The target, an ArsR-family DNA-binding transcriptional regulator from Actinomadura: MPDQATSSSLPEPELRCGAVVEPPSEKLREFLRGLASEQRQQMLELFAGGVELTVGTVAERLGVGQSNASQQLAVLRRGGLLTSRKDGKQVRYRVDTRSVERSLTELQAYLRTCCPPQDDNAADA

The starting nanobody: QVQLQESGGGLVQAGGSLRLSCAASGTISSFLLAGWYRQAPGKERELVAGIFFLGITTYADSVKSRFTISRDNAKNTVYLQMNSLKPEDTAVYYCAALTLSEGLSLYWGQGTQVTVSS

This is the structural model for those sequences.
Amino acid sequence: MPDQATSSSLPEPELRCGAVVEPPSEKLREFLRGLASEQRQQMLELFAGGVELTVGTVAERLGVGQSNASQQLAVLRRGGLLTSRKDGKQVRYRVDTRSVERSLTELQAYLRTCCPPQDDNAADA
Amino acid sequence: QVQLQESGGGLVQAGGSLRLSCAASGTISSFLLAGWYRQAPGKERELVAGIFFLGITTYADSVKSRFTISRDNAKNTVYLQMNSLKPEDTAVYYCAALTLSEGLSLYWGQGTQVTVSS
């Protein structure tokens, strides 16, 4: 398992489709794992609009400890949602736009092949 | 358990407008990724518009500038405003949403017919 110390709030992502042509790639699965936490989703919202934030600023805005914020940001980086750079002694994070776009492209292709659930939405009788 | 309920479809003359709504029921609190897909007879299902919770939106080239996707997070509702409708927009429109209500789950609506007469 990757470094998942804070992923326990939500289970592994599951996509339910009628017919699945290809399984999702490991990269897409890590992307979805990054999203599978309410805390990480709230954290991601801080980066909307392409802003760049330090660990300290993220921790302050979410009201969490810096160690927790650092761990969650690393999970998001592993999932390709964020990228980081060193700025002196600080690490700054921002949305990894190219990686997100690639993962969304794969996800949208995956979702395009999914049919509506037959048991819940089937009304052709 | 979450159900998506589409509304706003119907028959409209070319050049007219419709607004589709997709409301979630149940325990859902937010959408991560939501979109509208459509399928015309004899064609493959295609993405019409999508909205990611970070604000990124996508549109099919054929609907760009005419359609606008938006959402109301407080109501767990996604909208598709369709303007300047053309007969080629005639299709069954499906809402799909990726949610976080019991883990990451994908839900589909039953579809709503949009028919654009010339």

The site was a mostly helical surface, with target L32, L35, L44, V100, L104 and L111 forming hydrophobic patches among polar Q41, E45, Q108 and R112. The binder met it with all three CDRs and part of its framework. Numbering is sequential along each chain rather than by an antibody scheme. All structures and binding effects here were computed, not measured. Each mutant was made from and compared with the baseline, the best design up to that point.

L100V in CDR3 left predicted binding about unchanged. Leucine had lain against target A36, S37, E38 and Q41, whereas valine kept only Q41, and binder W108 lost target P116. Those contacts apparently added little, and the baseline stayed.

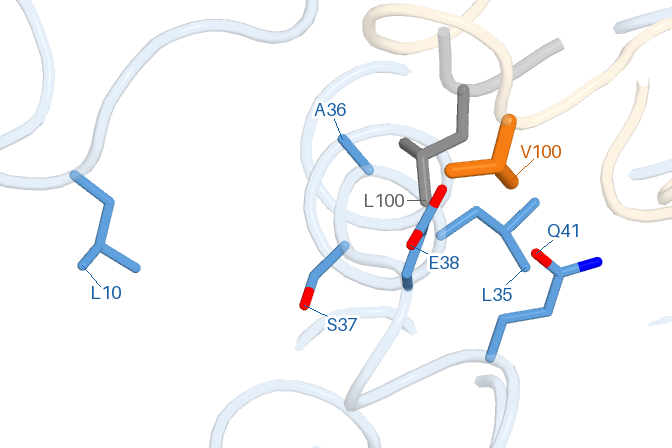
L100V near target A36, S37, E38 and Q41, with the old side chain gray, the new one orange and target residues blue. In every panel, a dashed line is a polar contact in that particular model; a bond that most other predictions lack is treated as absent in the text.

L32I+L100A was predicted to be harmless, but brought no gain and was not kept. In CDR1, isoleucine added target L35 to the existing Q41 contact, while alanine at 100 only grazed the surface. A gain may have offset a loss, or neither mattered much.

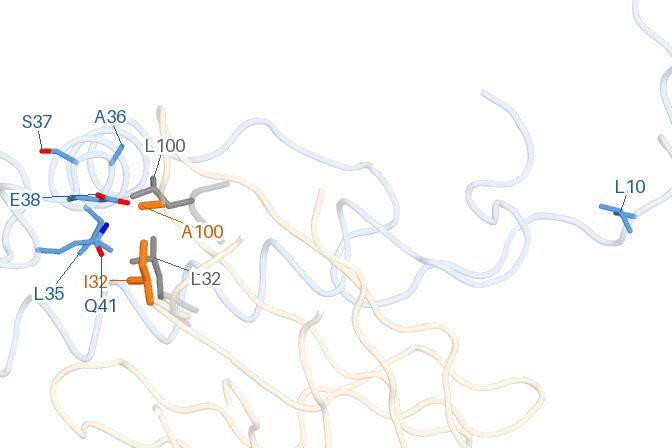
L32I and L100A beside target L35, E38 and Q41.

F52I+T58S, both in CDR2, made a poorer predicted binder. Phenylalanine had spanned target F31, L35, V100 and L104, but isoleucine reached only V100. Serine met target L104 and hydrogen-bonded to T105, and further hydrogen bonds formed elsewhere. Losing the ring's broad hydrophobic coverage plausibly outweighed these gains, although neither mutation was tried alone.

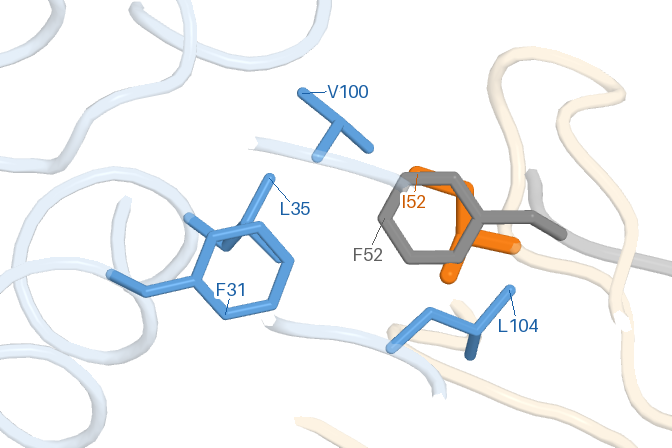
F52I among target F31, L35, V100 and L104.

With L33H+L104S, predicted binding was far weaker. Binder L33 had rested on target L107, and binder L104 on target P13, L32 and A36, with a backbone hydrogen bond to E14. The mutant could not be placed reliably. Both mutations put polar groups where leucines had met nonpolar surface, so either could have been responsible.

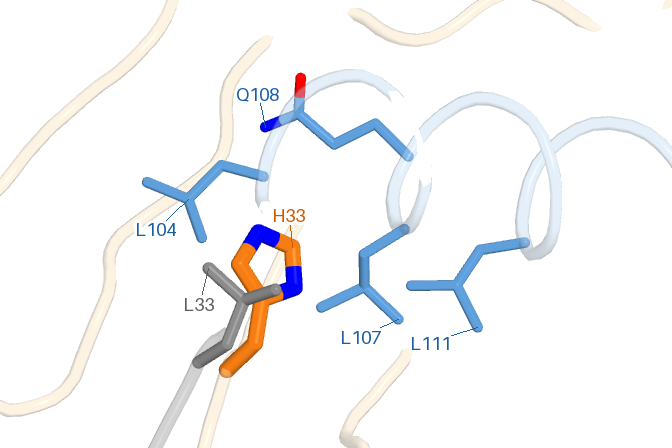
L33H near target L104, L107, Q108 and L111.

L100Y was predicted to be helpful and entered the baseline. Tyrosine touched target A36, S37, E38 and Q41, just as leucine had, so the contacts alone did not explain the gain. Its broad ring and hydroxyl may have suited this partly polar edge better than the aliphatic side chains did.

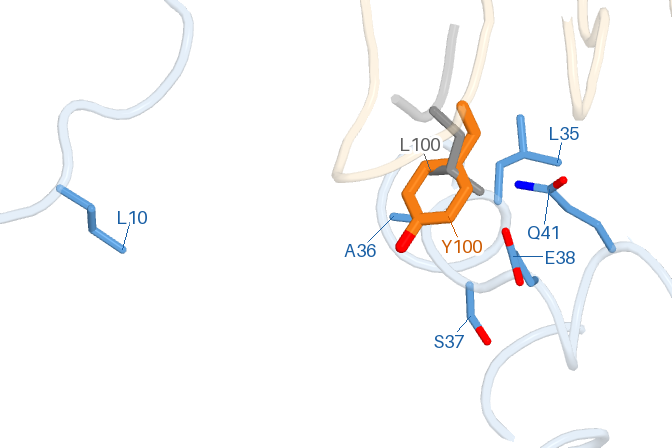
L100Y alongside target A36, S37, E38 and Q41.

L32M reduced predicted binding. Methionine kept target Q41 and added L35, so the extra contact did not translate into a benefit. The cost of ordering a more flexible side chain was one possible reason.

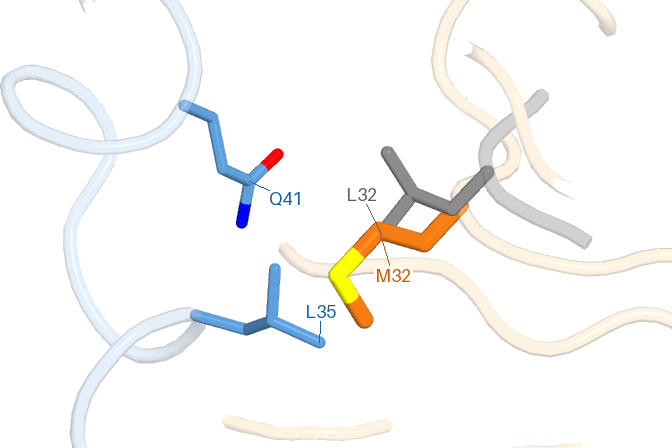
L32M next to target L35 and Q41.

By the model, L33R was far less likely to bind. Leucine had been sitting against target L104, L107 and Q108, and no dependable complex emerged with arginine. A long, charged side chain probably could be neither accommodated nor solvated against that helix.

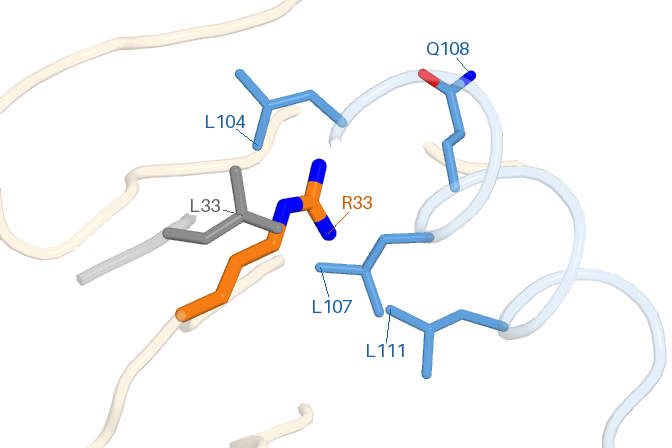
L33R with target L104, L107, Q108 and L111.

F53E+L54I was predicted to be very harmful. Phenylalanine had lain against target L44 and E45, and glutamate now brought a negative charge close to E45. Isoleucine kept target L44 and added E45 and V95, but binder Y37 and T58 lost hydrogen bonds to target Q108. Charge repulsion and loss of the ring seemed the likeliest causes, though the pair was not separated.

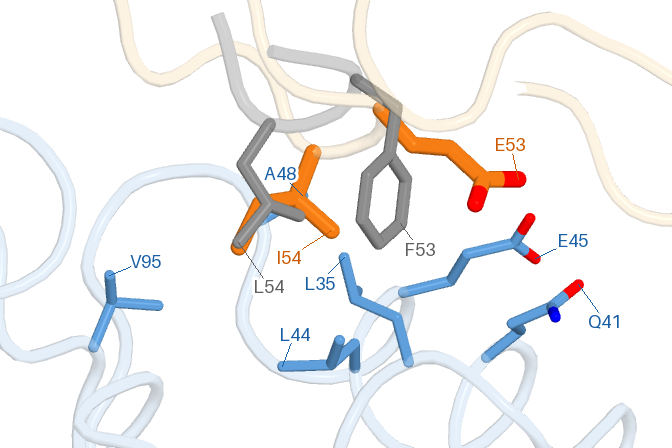
F53E and L54I near target L44, E45 and V95.

Predicted binding fell sharply with L32D+S101G. Binder L32 had touched target Q41, S101 had lacked a steady partner, and the mutant had no trustworthy bound arrangement. Partly burying a carboxylate, loosening CDR3 with glycine, or both could have been to blame.

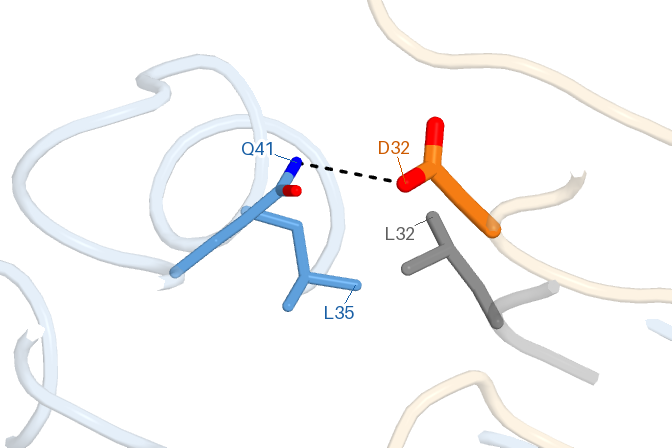
L32D beside target L35 and Q41.

L98W in CDR3 gave a much poorer predicted binder. Leucine had only brushed target L32 and L107. Tryptophan settled against target L32 and L111, but binder Y100 lost target S37, E38 and Q41. The bulky ring apparently made room for itself at its neighbor's expense.

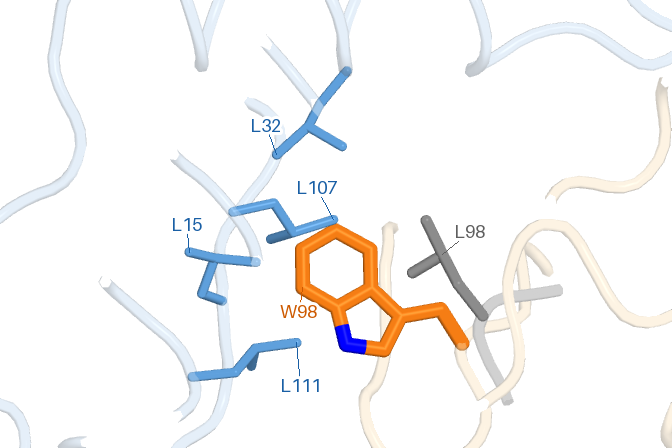
L98W among target L15, L32, L107 and L111.

F31M+L104I improved predicted binding, and both mutations were carried forward. Binder position 31 had no steady target contact before or after, while isoleucine at 104 added target L35 to L32 and A36. Binder F53 gained target Q41 and binder L54 gained target E45, although the salt bridge from binder E44 to target R112 was lost. The beta-branched side chain may have fitted the hydrophobic patch better, but an indirect contribution from M31 remained possible.

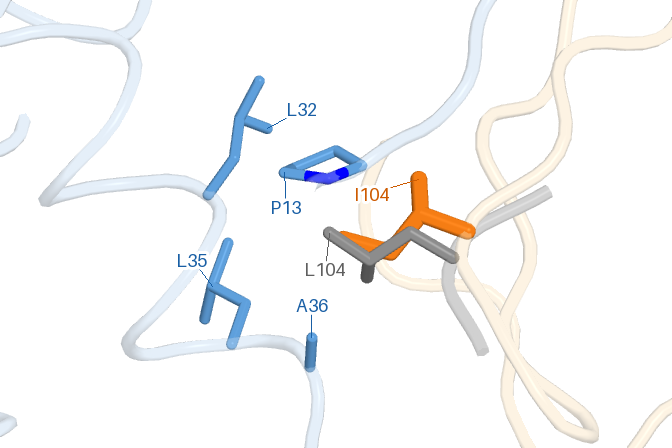
L104I near target L32, L35 and A36.

L33G+L106I was a better predicted binder and became the baseline. Glycine gave up leucine's contacts with target L104 and L107, while isoleucine in CDR3 kept target L111 and added L15. The binder shifted, restoring its E44 salt bridge. Its F52 left target F31, L35 and L81 and picked up Q108, and its F53 took over target F31. Removing the side chain at 33 may have let the surfaces resettle without the polar bulk of histidine or arginine, though the credit could not be divided between the two mutations.

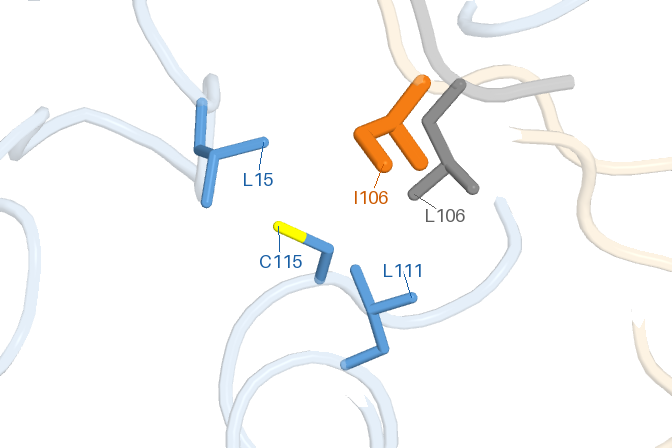
L106I beside target L15, L111 and C115.

Predicted binding was weaker for Y100L+I104L, which restored two starting residues. Position 100 lost target Q41, position 104 lost target L35, and the binder shifted, with its L98 leaving target L32. This agreed with the earlier gains, and tyrosine and isoleucine stayed.

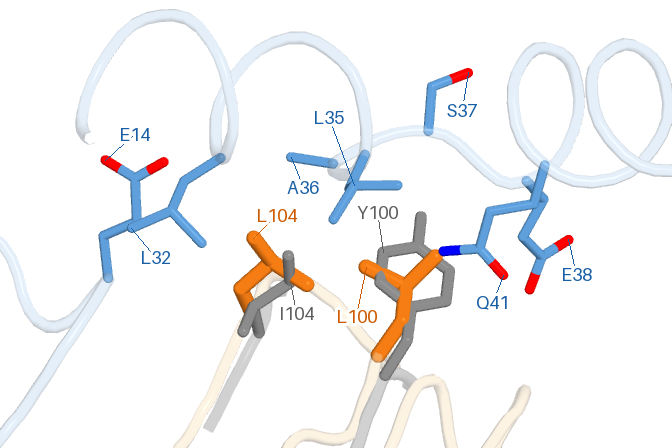
Y100L and I104L near target L32, L35, A36 and Q41.

L54K greatly reduced predicted binding. Leucine had nestled among target L44, E45, A48 and V95, and the lysine mutant had no reliable placement. Although E45 offered an opposite charge, this mostly nonpolar patch probably favored a hydrophobic side chain.

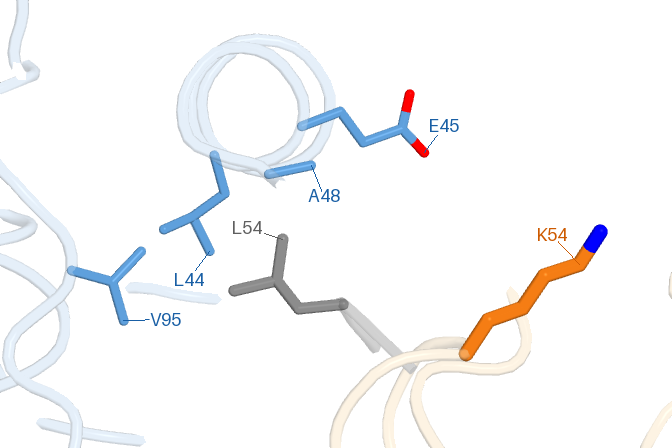
L54K laid onto the earlier design's pose, with target L44, E45, A48 and V95.

I56V+I104F was predicted to be harmful. In CDR2, valine added target V100 and E101 to the contact with target L104. Phenylalanine kept target L32, L35 and A36, added E14 and L15, and made a backbone hydrogen bond to E14. Binder Y100 also gained a hydrogen bond, but binder L98 and W108 lost target L32 and L111, respectively. Disturbed neighboring packing may have outweighed the additions, though the contacts gave no clear answer.

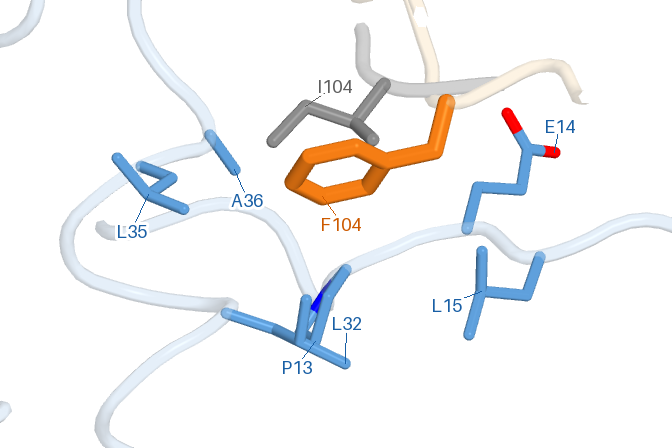
I104F among target E14, L15, L32, L35 and A36.

The best design overall was F31M+L33G+L100Y+L104I+L106I, a far better predicted binder than the start, with a confidently modelled interface: QVQLQESGGGLVQAGGSLRLSCAASGTISSMLGAGWYRQAPGKERELVAGIFFLGITTYADSVKSRFTISRDNAKNTVYLQMNSLKPEDTAVYYCAALTYSEGISIYWGQGTQVTVSS

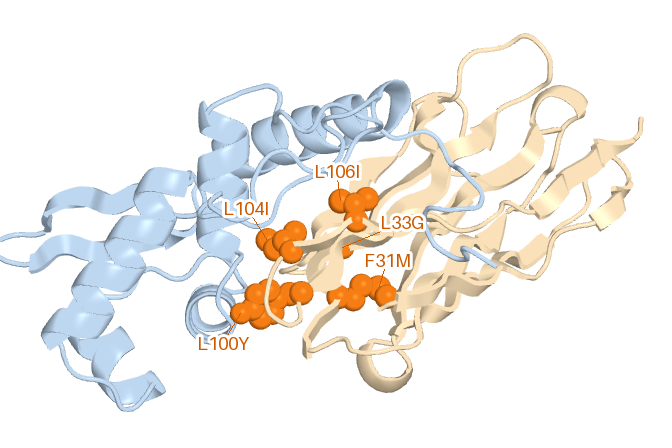
The whole final complex, with the target pale blue, the binder pale orange and side chains that differ from the start as orange spheres.

For this target, the predictions favored a hydrophobic CDR2: aromatic F52 on target L104 and Q108, aromatic F53 on target F31, L35, L81 and V100, and aliphatic L54 around target L44 and V95. In CDR3 they favored tyrosine at 100 along the edge from target A36 to Q41, leucine over tryptophan at 98, and isoleucines at 104 and 106, which arrived together with M31 and G33, respectively. Polar contacts surrounded this core, with binder S30 bonding to target Q41, binder Y37 and T58 to target Q108, and binder E44 and R45 to target R112, while framework W108 covered target L111, C115 and P117.

The predictions disfavored mutants carrying a charge at binder positions 32, 33, 53 or 54, lacking a ring at 52 or 53, or placing methionine at 32 or a large aromatic at 98 or 104. A side chain that fitted alongside its neighbors appeared to matter more than one that simply touched more of the target.